Biochemist: Which surface of the target does the binder cover?

Structural biologist: It covers a run of strands and adjoining loops, rich in charged and polar side chains, on the copper amine oxidase-like N-terminal domain-containing protein from Caldanaerobacter subterraneus. Every structure and binding change here comes from computation, and none is measured.

Biochemist: The target sequence is: MLDISEEYGKAYVEDGKIFVPLWAIIEKLNGEIYWNDLKKRINIRYNNTEIELQLGKNLYTKNEEIFSMEVFPRAENNRTYVPLEFLIEGLGVKVNYTIGEGKTVLSIEEDSAEQL

The starting antibody Fv is: VH: EVKLHQSGAELVNPGASVKISCKAPGYNFKNYDTEWVKQRPGHGLEWIGEIQPGSGIANYNEKFKDKATFTADTSSNTAYMQLSSLTSDDSAVYYCAKDLEGYWGQGTTVTVSS VL: DIELTQSPSSMYASLGERVTITCKASQDINDFLNWFQQKPGKSPKTLIYHADNLADGVPSRFSGSGSGQDYSLIISSLEFEDMGIYYCLQHWFLIDTFGGGTKLELK

Predicted complex (target, then binder):
Amino acid sequence: MLDISEEYGKAYVEDGKIFVPLWAIIEKLNGEIYWNDLKKRINIRYNNTEIELQLGKNLYTKNEEIFSMEVFPRAENNRTYVPLEFLIEGLGVKVNYTIGEGKTVLSIEEDSAEQL
Amino acid sequence: EVKLHQSGAELVNPGASVKISCKAPGYNFKNYDTEWVKQRPGHGLEWIGEIQPGSGIANYNEKFKDKATFTADTSSNTAYMQLSSLTSDDSAVYYCAKDLEGYWGQGTTVTVSS
Amino acid sequence: DIELTQSPSSMYASLGERVTITCKASQDINDFLNWFQQKPGKSPKTLIYHADNLADGVPSRFSGSGSGQDYSLIISSLEFEDMGIYYCLQHWFLIDTFGGGTKLELK
Repeated sequence: MLDISEEYGKAYVEDGKIFVPLWAIIEKLNGEIYWNDLKKRINIRYNNTEIELQLGKNLYTKNEEIFSMEVFPRAENNRTYVPLEFLIEGLGVKVNYTIGEGKTVLSIEEDSAEQL
Repeated sequence: EVKLHQSGAELVNPGASVKISCKAPGYNFKNYDTEWVKQRPGHGLEWIGEIQPGSGIANYNEKFKDKATFTADTSSNTAYMQLSSLTSDDSAVYYCAKDLEGYWGQGTTVTVSS
Repeated sequence: DIELTQSPSSMYASLGERVTITCKASQDINDFLNWFQQKPGKSPKTLIYHADNLADGVPSRFSGSGSGQDYSLIISSLEFEDMGIYYCLQHWFLIDTFGGGTKLELK
């Protein structure tokens, strides 16, 4: 179980959607993450999943299939943020969250391998 | 400055293969796509595809998916494009570029003998 | 596939003239459009990225505009060194495509 706090970048809410810091999460999950500055494109390799997504675009590929998000990835304060639905649907991780004091604190549970 | 250096001109027989190299010193090669572009004499630019060197993930124009194969060697900062089953339609100048916003290679002329 | 249509395919212009070259996409490409210049015998050179951002070292007489499906490259006052072929490229999602090119000649 990974616990996301202010130390790794703040999760935030915009228009009823939760946004989370992508790089910190992938590094905590021991995934690989790569950036292309021209296309604003991000490649992720986590377990047996290969993902390609782009800032400002609500489409991504997961193992060569195209998927959509209701909102798009964006940059804020020099950090890349993704909607929470991407972690759940794209990476297949379980998420728990706590709301309090004008902040949203997320707890991310890794895939089934940690259940043992 | 950033400079991309491509391998030299190729004169090859129909049906052969050729492998073009693109050496990319001077930037963090594994973090930026290497783009490949074709230009036949008297024709415009055609995007062949790209490779992300760190992940090895490539995207190909459907027209070239059975013609071109991309690889990258992050230890030598070198990208490669192999063209297979060459025909006269493959005679062209081939360019590599850093993420199409940055620097271009000098071009590699491939001539397929008729 | 996303198709790009450049207009005109070729044109003549006089020194000091304002030149406009257009690029129309077959679907919305959300400003993911670049402009390139290619002089005879040379590699392409990036002029504009992300629709309206001037690349480093490019003279300020060049500018880009547009949104959605419709984009333009503008040369505010043509200079002799601006002769060549101009290409647009869309890079919206995964697969890029070039426009057919516009040859700019001095008259």

Numbering is sequential along each chain. H: and L: mark the binder's heavy and light chains, and target residues have no prefix. Each design is built on and compared with the best so far, the template.

We begin with H:Asp33 to Tyr, H:Ala58 to Thr and L:Leu94 to Arg. H:Asp33, in CDR-H1, hydrogen-bonds to Asn36 and forms a salt bridge with Arg41. H:Ala58 has no steady contact, and L:Leu94 rests on Glu52 and Thr61. Does this design enhance binding?

Structural biologist: Yes, it is predicted to, and it becomes the template. H:Tyr33 lies against Asn36, Lys39, Arg41 and Glu52 and hydrogen-bonds to Asn43 and Glu52. H:Thr58 stays clear, and L:Arg94 only grazes the target. The tyrosine's reach may outweigh the lost salt bridge, though its share isn't isolated.

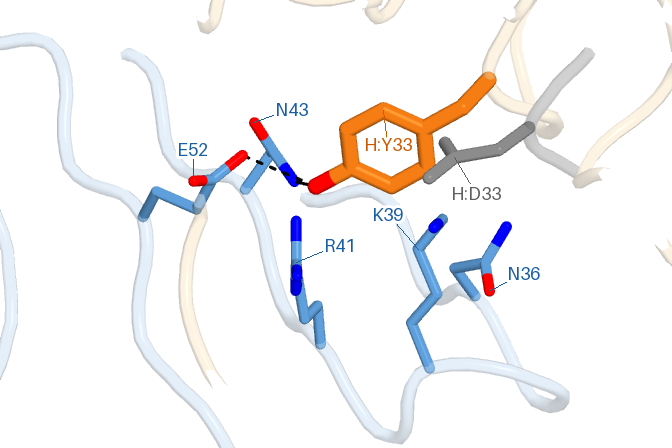
H:Asp33 to Tyr beside Asn36, Arg41, Asn43 and Glu52, with the old side chain gray, the new one orange and target residues blue. Each close-up shows one of several predicted models, with close polar atoms joined by dashes; the text counts only contacts that most of the models share.

Biochemist: H:Ser55, in CDR-H2, hydrogen-bonds to Asn43 and touches Arg45. Suppose H:Ser55 to Asp is introduced. What happens?

Structural biologist: Predicted binding weakens sharply, and no reliable complex emerges. Despite the nearby Arg45, this spot may need a small, neutral hydrogen-bonding group.

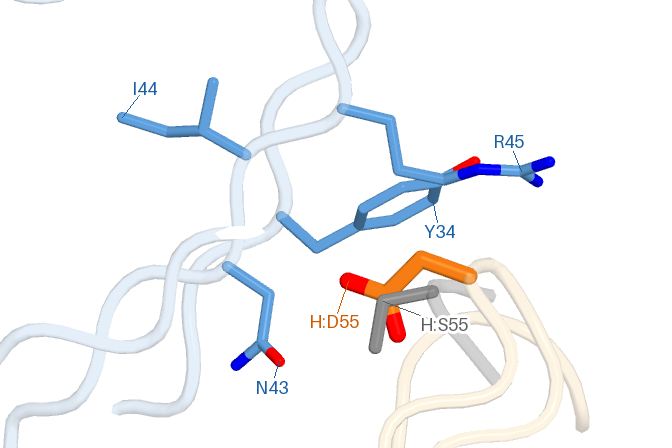
H:Ser55 to Asp near Asn43 and Arg45, overlaid on the template's pose.

Biochemist: Next come H:Tyr33 to Thr, H:Asn59 to Tyr, L:Tyr49 to Gln and L:Arg94 to Ala. Besides the H:Tyr33 network and glancing L:Arg94 contacts, H:Asn59 hydrogen-bonds to Glu52 and L:Tyr49 touches Leu38. Is this deleterious?

Structural biologist: Yes, severely so in the prediction, which leaves the pose uncertain. Threonine is probably too short to replace H:Tyr33, and both hydrogen-bond partners of Glu52 change at once.

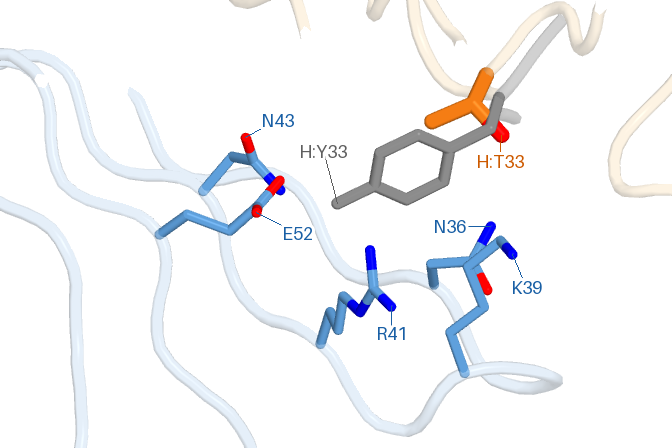
H:Tyr33 to Thr near Asn36, Asn43 and Glu52, overlaid on the template's pose.

Biochemist: H:Lys30, in CDR-H1, leans on Tyr34. Does H:Lys30 to Trp make a stronger binder or a weaker one?

Structural biologist: A much weaker one is predicted, with no dependable placement. A rigid indole may not fit where flexible lysine does, even beside an aromatic partner.

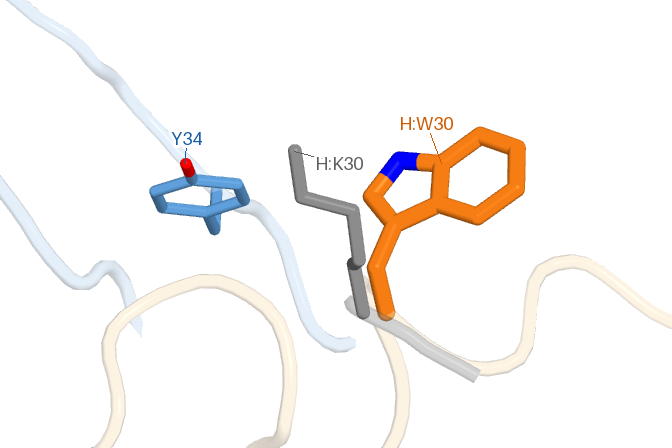
H:Lys30 to Trp beside Tyr34.

Biochemist: Take H:Asn31 to Gly, H:Tyr33 to Asp, L:Phe93 to Trp and L:Ile95 to Thr. H:Asn31 brushes Tyr34, Trp35 and Asn36, while H:Tyr33 reaches Asn43 and Glu52. In CDR-L3, L:Phe93 covers Lys57 and Leu59, and L:Ile95 has no steady partner. Is affinity gained or lost?

Structural biologist: A large loss is expected, and the docking is unresolved. Removing the tyrosine or enlarging L:Phe93 could contribute, but the effects can't be separated.

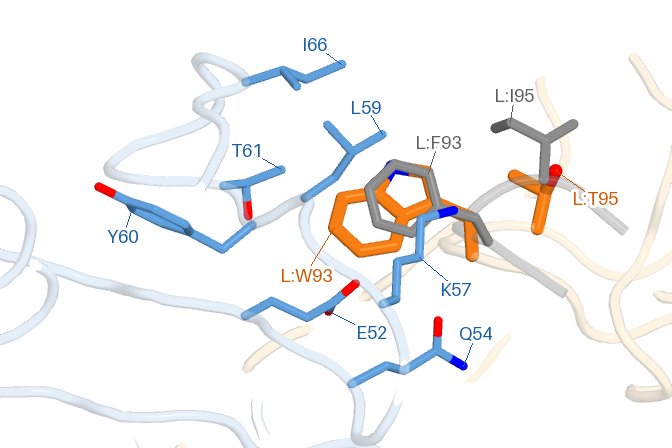
L:Phe93 to Trp and L:Ile95 to Thr near Lys57, Leu59 and Ile66.

Biochemist: Consider H:Asn31 to Asp, H:Tyr33 to Thr, H:Asp99 to Asn and L:Trp92 to Tyr. Beyond those CDR-H1 contacts, H:Asp99 hydrogen-bonds to Asn36 and touches Leu38. L:Trp92 lies on Lys57, with a backbone hydrogen bond to Gln54. Is binding worse or better?

Structural biologist: Far worse, as modelled, without a trustworthy pose. Both residues holding Asn36 firmly are altered, which may outweigh how conservative some swaps look.

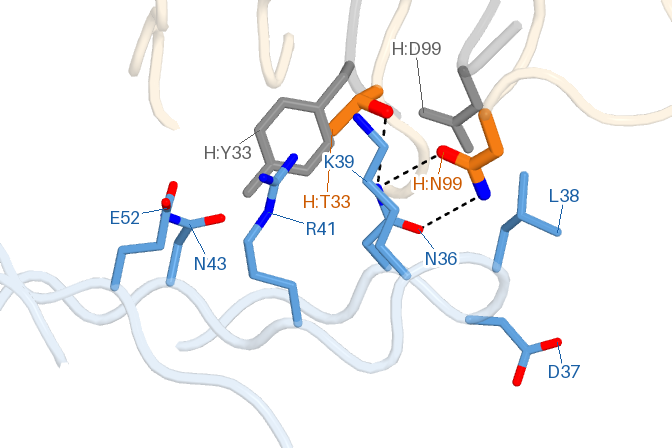
H:Tyr33 to Thr and H:Asp99 to Asn around Asn36, Leu38 and Arg41.

Biochemist: Now H:Asn31 to Leu, H:Ser55 to Glu and H:Ile57 to Asn. H:Asn31 is peripheral, H:Ser55 bonds to Asn43, and H:Ile57 spans Asn43, Glu50 and Glu52. Do these enhance binding?

Structural biologist: No, they greatly reduce predicted binding, and no clear arrangement is found. A second acid at H:55 fits the aspartate result, and asparagine may also forfeit the isoleucine's nonpolar packing.

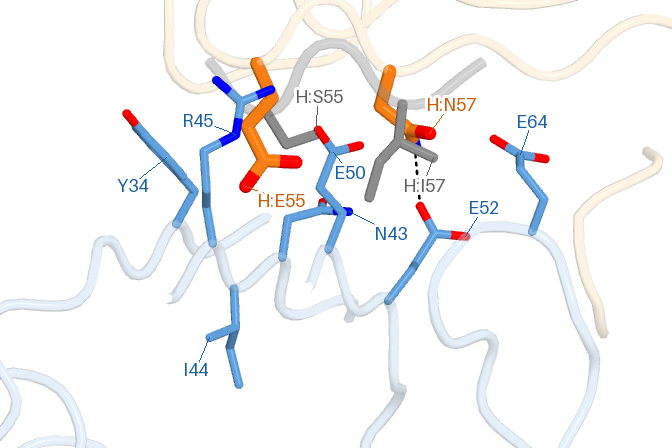
H:Ser55 to Glu and H:Ile57 to Asn near Asn43, Arg45, Glu50 and Glu52.

Biochemist: H:Gln52, in CDR-H2, rests against Asn43. Suppose we introduce H:Gln52 to Phe. What follows?

Structural biologist: Predicted binding improves greatly, making this the template. H:Phe52 keeps Asn43 and adds Tyr34, so the ring probably fills the space between them. H:Lys30 gains a salt bridge with Glu32 and a hydrogen bond to Tyr34, and H:Ile57 reaches Ile51, although L:His91 loses a backbone hydrogen bond to Arg41.

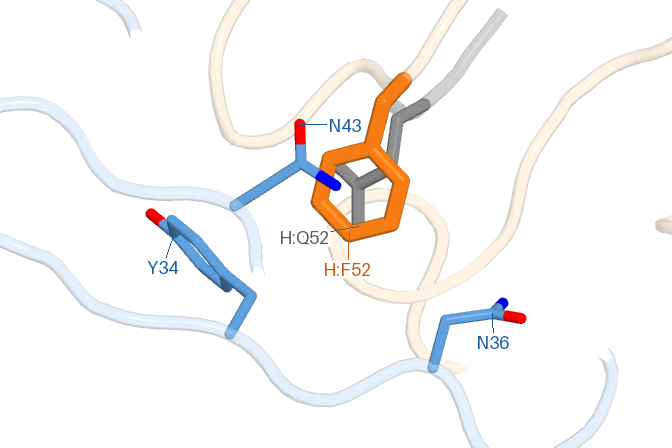
H:Gln52 to Phe beside Tyr34, Asn36 and Asn43.

Biochemist: The framework residue L:Tyr49 touches Leu38. Is L:Tyr49 to Val deleterious?

Structural biologist: No, it is computed to be about neutral, so the template keeps tyrosine. Valine still meets Leu38, suggesting that a smaller nonpolar group suffices. Elsewhere, H:Tyr33 stops packing against Glu52.

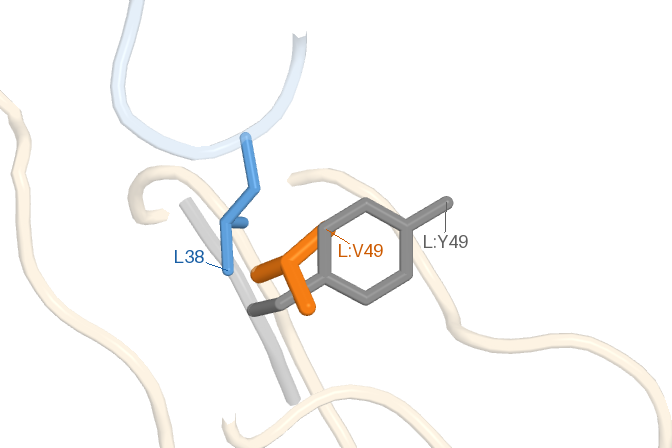
L:Tyr49 to Val beside Leu38.

Biochemist: Take H:Asn31 to Thr, H:Tyr33 to Trp, H:Phe52 to Met and L:Arg94 to Gly. H:Asn31 skims the surface, H:Tyr33 and H:Phe52 share Asn43, and L:Arg94 now touches Ile66. Is this a stronger or weaker binder?

Structural biologist: Much weaker by prediction, with its position in doubt. Tryptophan lacks the tyrosine hydroxyl and methionine lacks a flat ring, so either could upset the fit around Asn43.

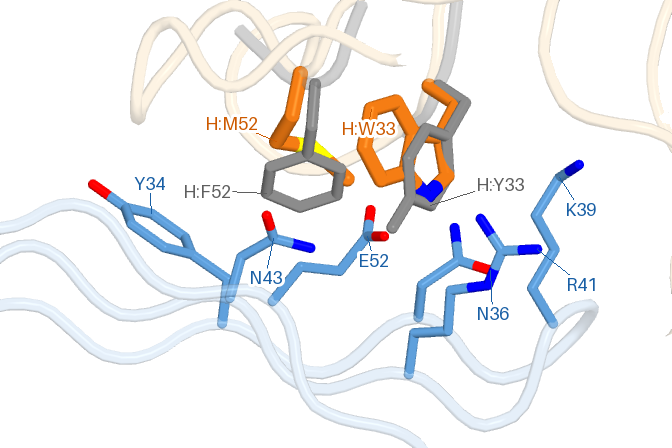
H:Tyr33 to Trp and H:Phe52 to Met near Tyr34, Asn43 and Glu52, overlaid on the template's pose.

Biochemist: Assess H:Glu50 to Tyr, H:Phe52 to His and H:Gly54 to Tyr. H:Glu50 forms salt bridges with Lys39 and Arg41 but sits near the like-charged Glu52. H:Phe52 meets Tyr34 and Asn43, and H:Gly54 grazes Glu32, Tyr34 and Arg45. Does affinity rise or fall?

Structural biologist: It is expected to fall steeply, and no convincing complex forms. Losing the salt bridges may cost more than easing the repulsion saves, and the other mutations could disturb packing on Tyr34.

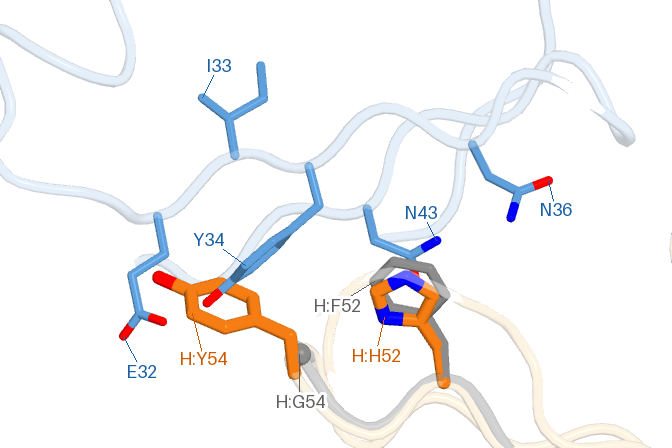
H:Phe52 to His and H:Gly54 to Tyr near Glu32, Tyr34 and Asn43, overlaid on the template's pose.

Biochemist: Then H:Phe52 to Leu, H:Gly56 to Asn, H:Glu101 to Ile and L:Arg94 to Asn. H:Phe52 lies on Tyr34 and Asn43, and L:Arg94 on Ile66. H:Gly56 brushes Arg45 and Glu50, and H:Glu101 brushes Leu38. Worse or better?

Structural biologist: Predicted binding is far worse, and the pose is unreliable. Leucine may substitute poorly for the ring, though replacing a loop glycine could also matter.

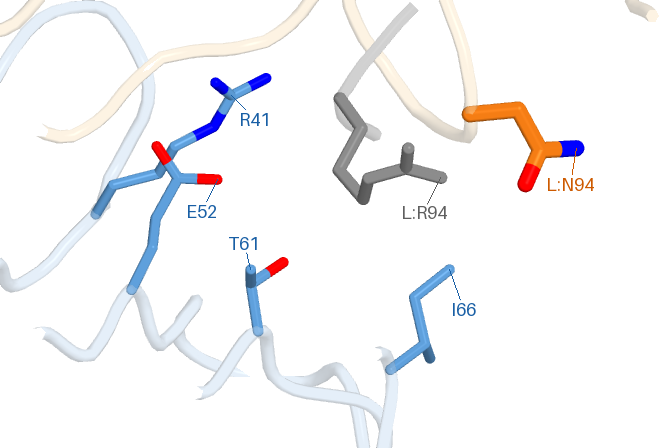
L:Arg94 to Asn near Arg41, Glu52, Thr61 and Ile66, overlaid on the template's pose.

Biochemist: Consider H:Asn31 to Gly, L:Asn30 to Asp, L:Asn53 to Glu and L:His91 to Met. H:Asn31 makes only glancing contact, neither light-chain asparagine has a steady partner, and L:His91 touches Leu38. Is binding enhanced?

Structural biologist: Yes, it is enhanced in the prediction, and this becomes the template. L:Met91 contacts both Leu38 and Lys39, plausibly suiting their nonpolar carbons. H:Gly31 stays marginal, and the new acids make no steady contact. H:Ile57 adds Thr61, while H:Tyr33 loses packing on Glu52. No single mutation can take the credit.

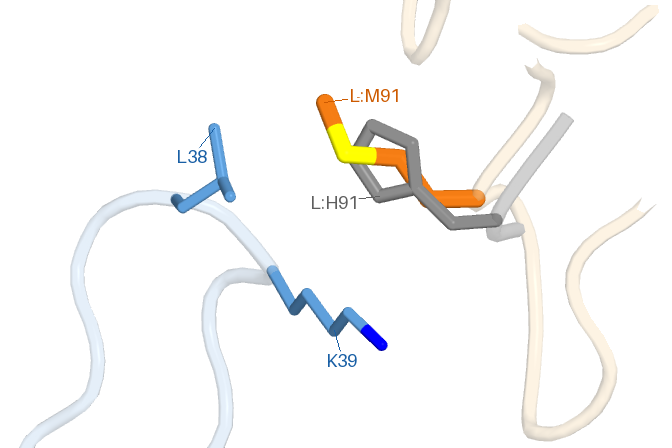
L:His91 to Met beside Leu38 and Lys39.

Biochemist: Suppose we combine H:Gly54 to Ala, H:Ser55 to Arg, H:Gly56 to Arg and L:Asp96 to Leu. The glycines only skim the target, H:Ser55 hydrogen-bonds to Asn43 and through backbone to Arg45, and L:Asp96 pairs with Lys39. What happens?

Structural biologist: Modelled binding weakens greatly. H:Ala54 meets Tyr34 and H:Arg55 pairs with Glu32, but H:Lys30 loses both partners. H:Arg55 also gives up the serine's hydrogen bonds and sits near the positive Arg45. H:Arg56 hardly engages, and L:Leu96 cannot keep the salt bridge. These losses probably outweigh the additions.

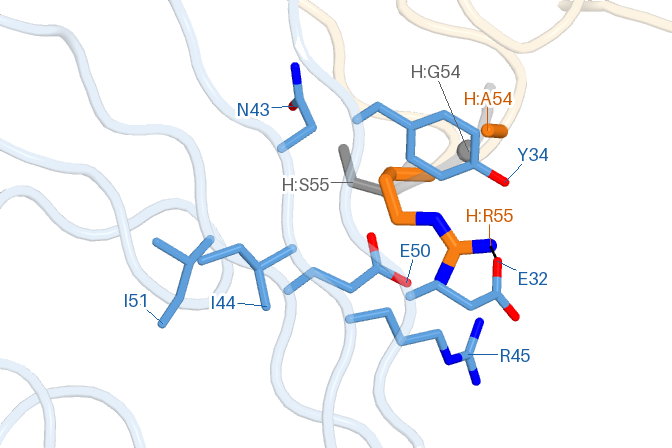
H:Ser55 to Arg and H:Gly54 to Ala near Glu32, Tyr34 and Arg45.

Biochemist: Take H:Ser55, H:Ile57 and H:Asn59 each to Tyr, with L:Asp96 to Gln. The originals hold, respectively, Asn43 and Arg45; Glu50, Ile51, Glu52 and Thr61; Glu52; and Lys39. Is this deleterious?

Structural biologist: Yes, strongly, according to the prediction. H:Tyr55 packs without hydrogen-bonding, H:Tyr57 only grazes Glu52, and H:Tyr59 has no steady contact. L:Gln96 trades the salt bridge for hydrogen bonds to Lys39 and Arg41, and H:Lys30 again loses its partners. The rings seem too bulky to let CDR-H2 settle.

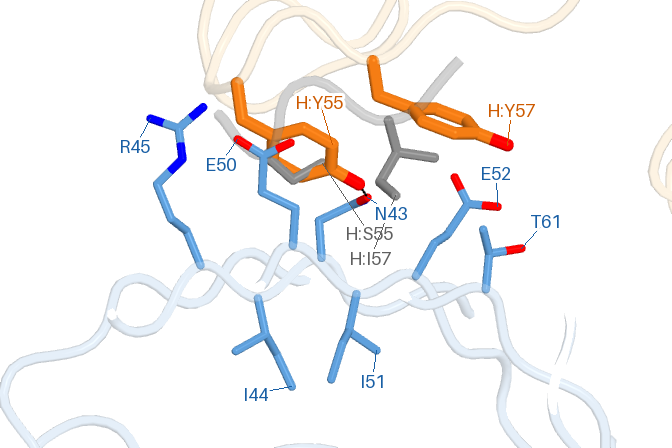
H:Ser55 to Tyr and H:Ile57 to Tyr near Asn43, Arg45, Glu50 and Glu52.

Biochemist: Consider H:Tyr33 to Lys, H:Gly56 to Pro and L:Asp96 to Ile. H:Tyr33 lies on Asn36 and Arg41 and bonds to Asn43 and Glu52, H:Gly56 brushes Arg45 and Glu50, and L:Asp96 pairs with Lys39. Stronger or weaker?

Structural biologist: Far weaker, as computed, with no settled pose. Adding positive charge near Lys39 and Arg41 while removing an acid is probably unfavorable, and proline may distort the loop.

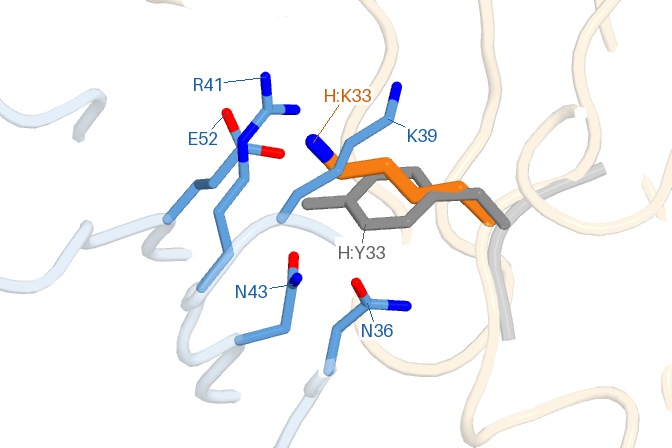
H:Tyr33 to Lys near Lys39, Arg41 and Glu52, overlaid on the template's pose.

Biochemist: Which design is best overall?

Structural biologist: The one carrying H:Gly31, H:Tyr33, H:Phe52, H:Thr58, L:Asp30, L:Met91, L:Glu53 and L:Arg94. Its interface is modelled with confidence, and its predicted binding far exceeds that of the start.

Its sequence is: VH: EVKLHQSGAELVNPGASVKISCKAPGYNFKGYYTEWVKQRPGHGLEWIGEIFPGSGITNYNEKFKDKATFTADTSSNTAYMQLSSLTSDDSAVYYCAKDLEGYWGQGTTVTVSS VL: DIELTQSPSSMYASLGERVTITCKASQDIDDFLNWFQQKPGKSPKTLIYHADELADGVPSRFSGSGSGQDYSLIISSLEFEDMGIYYCLQMWFRIDTFGGGTKLELK

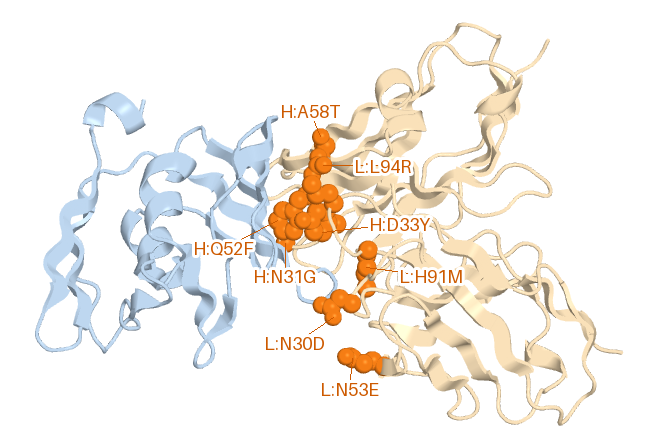
The final complex, with the target pale blue, the binder pale orange and side chains that differ from the start as orange spheres.

Biochemist: So what does this target want from a binder?

Structural biologist: The predictions favor aromatic rings over its strands: phenylalanine at H:52 against Tyr34 and Asn43, the clearest single gain, and tyrosine at H:33 bonding to Asn43 and Glu52. They favor acids at H:35, H:50 and L:96 around Lys39, with H:Glu50 also holding Arg41, and lysine at H:30 for Glu32 and Tyr34.

Compact H:Ser55, H:Ile57 and H:Asn59 follow the strands, and H:Asp99 holds Asn36. On the light chain, nonpolar groups at L:49 and L:91 suit Leu38, while L:Trp92 and L:Phe93 cover Lys57.

The predictions argue against aspartate at H:55 and tryptophan at H:30, each harmful alone. With less certainty, because the mutations come in groups, they discourage replacing H:Tyr33 or H:Phe52, crowding H:54 to H:59 with large side chains, and removing the acids that face Lys39.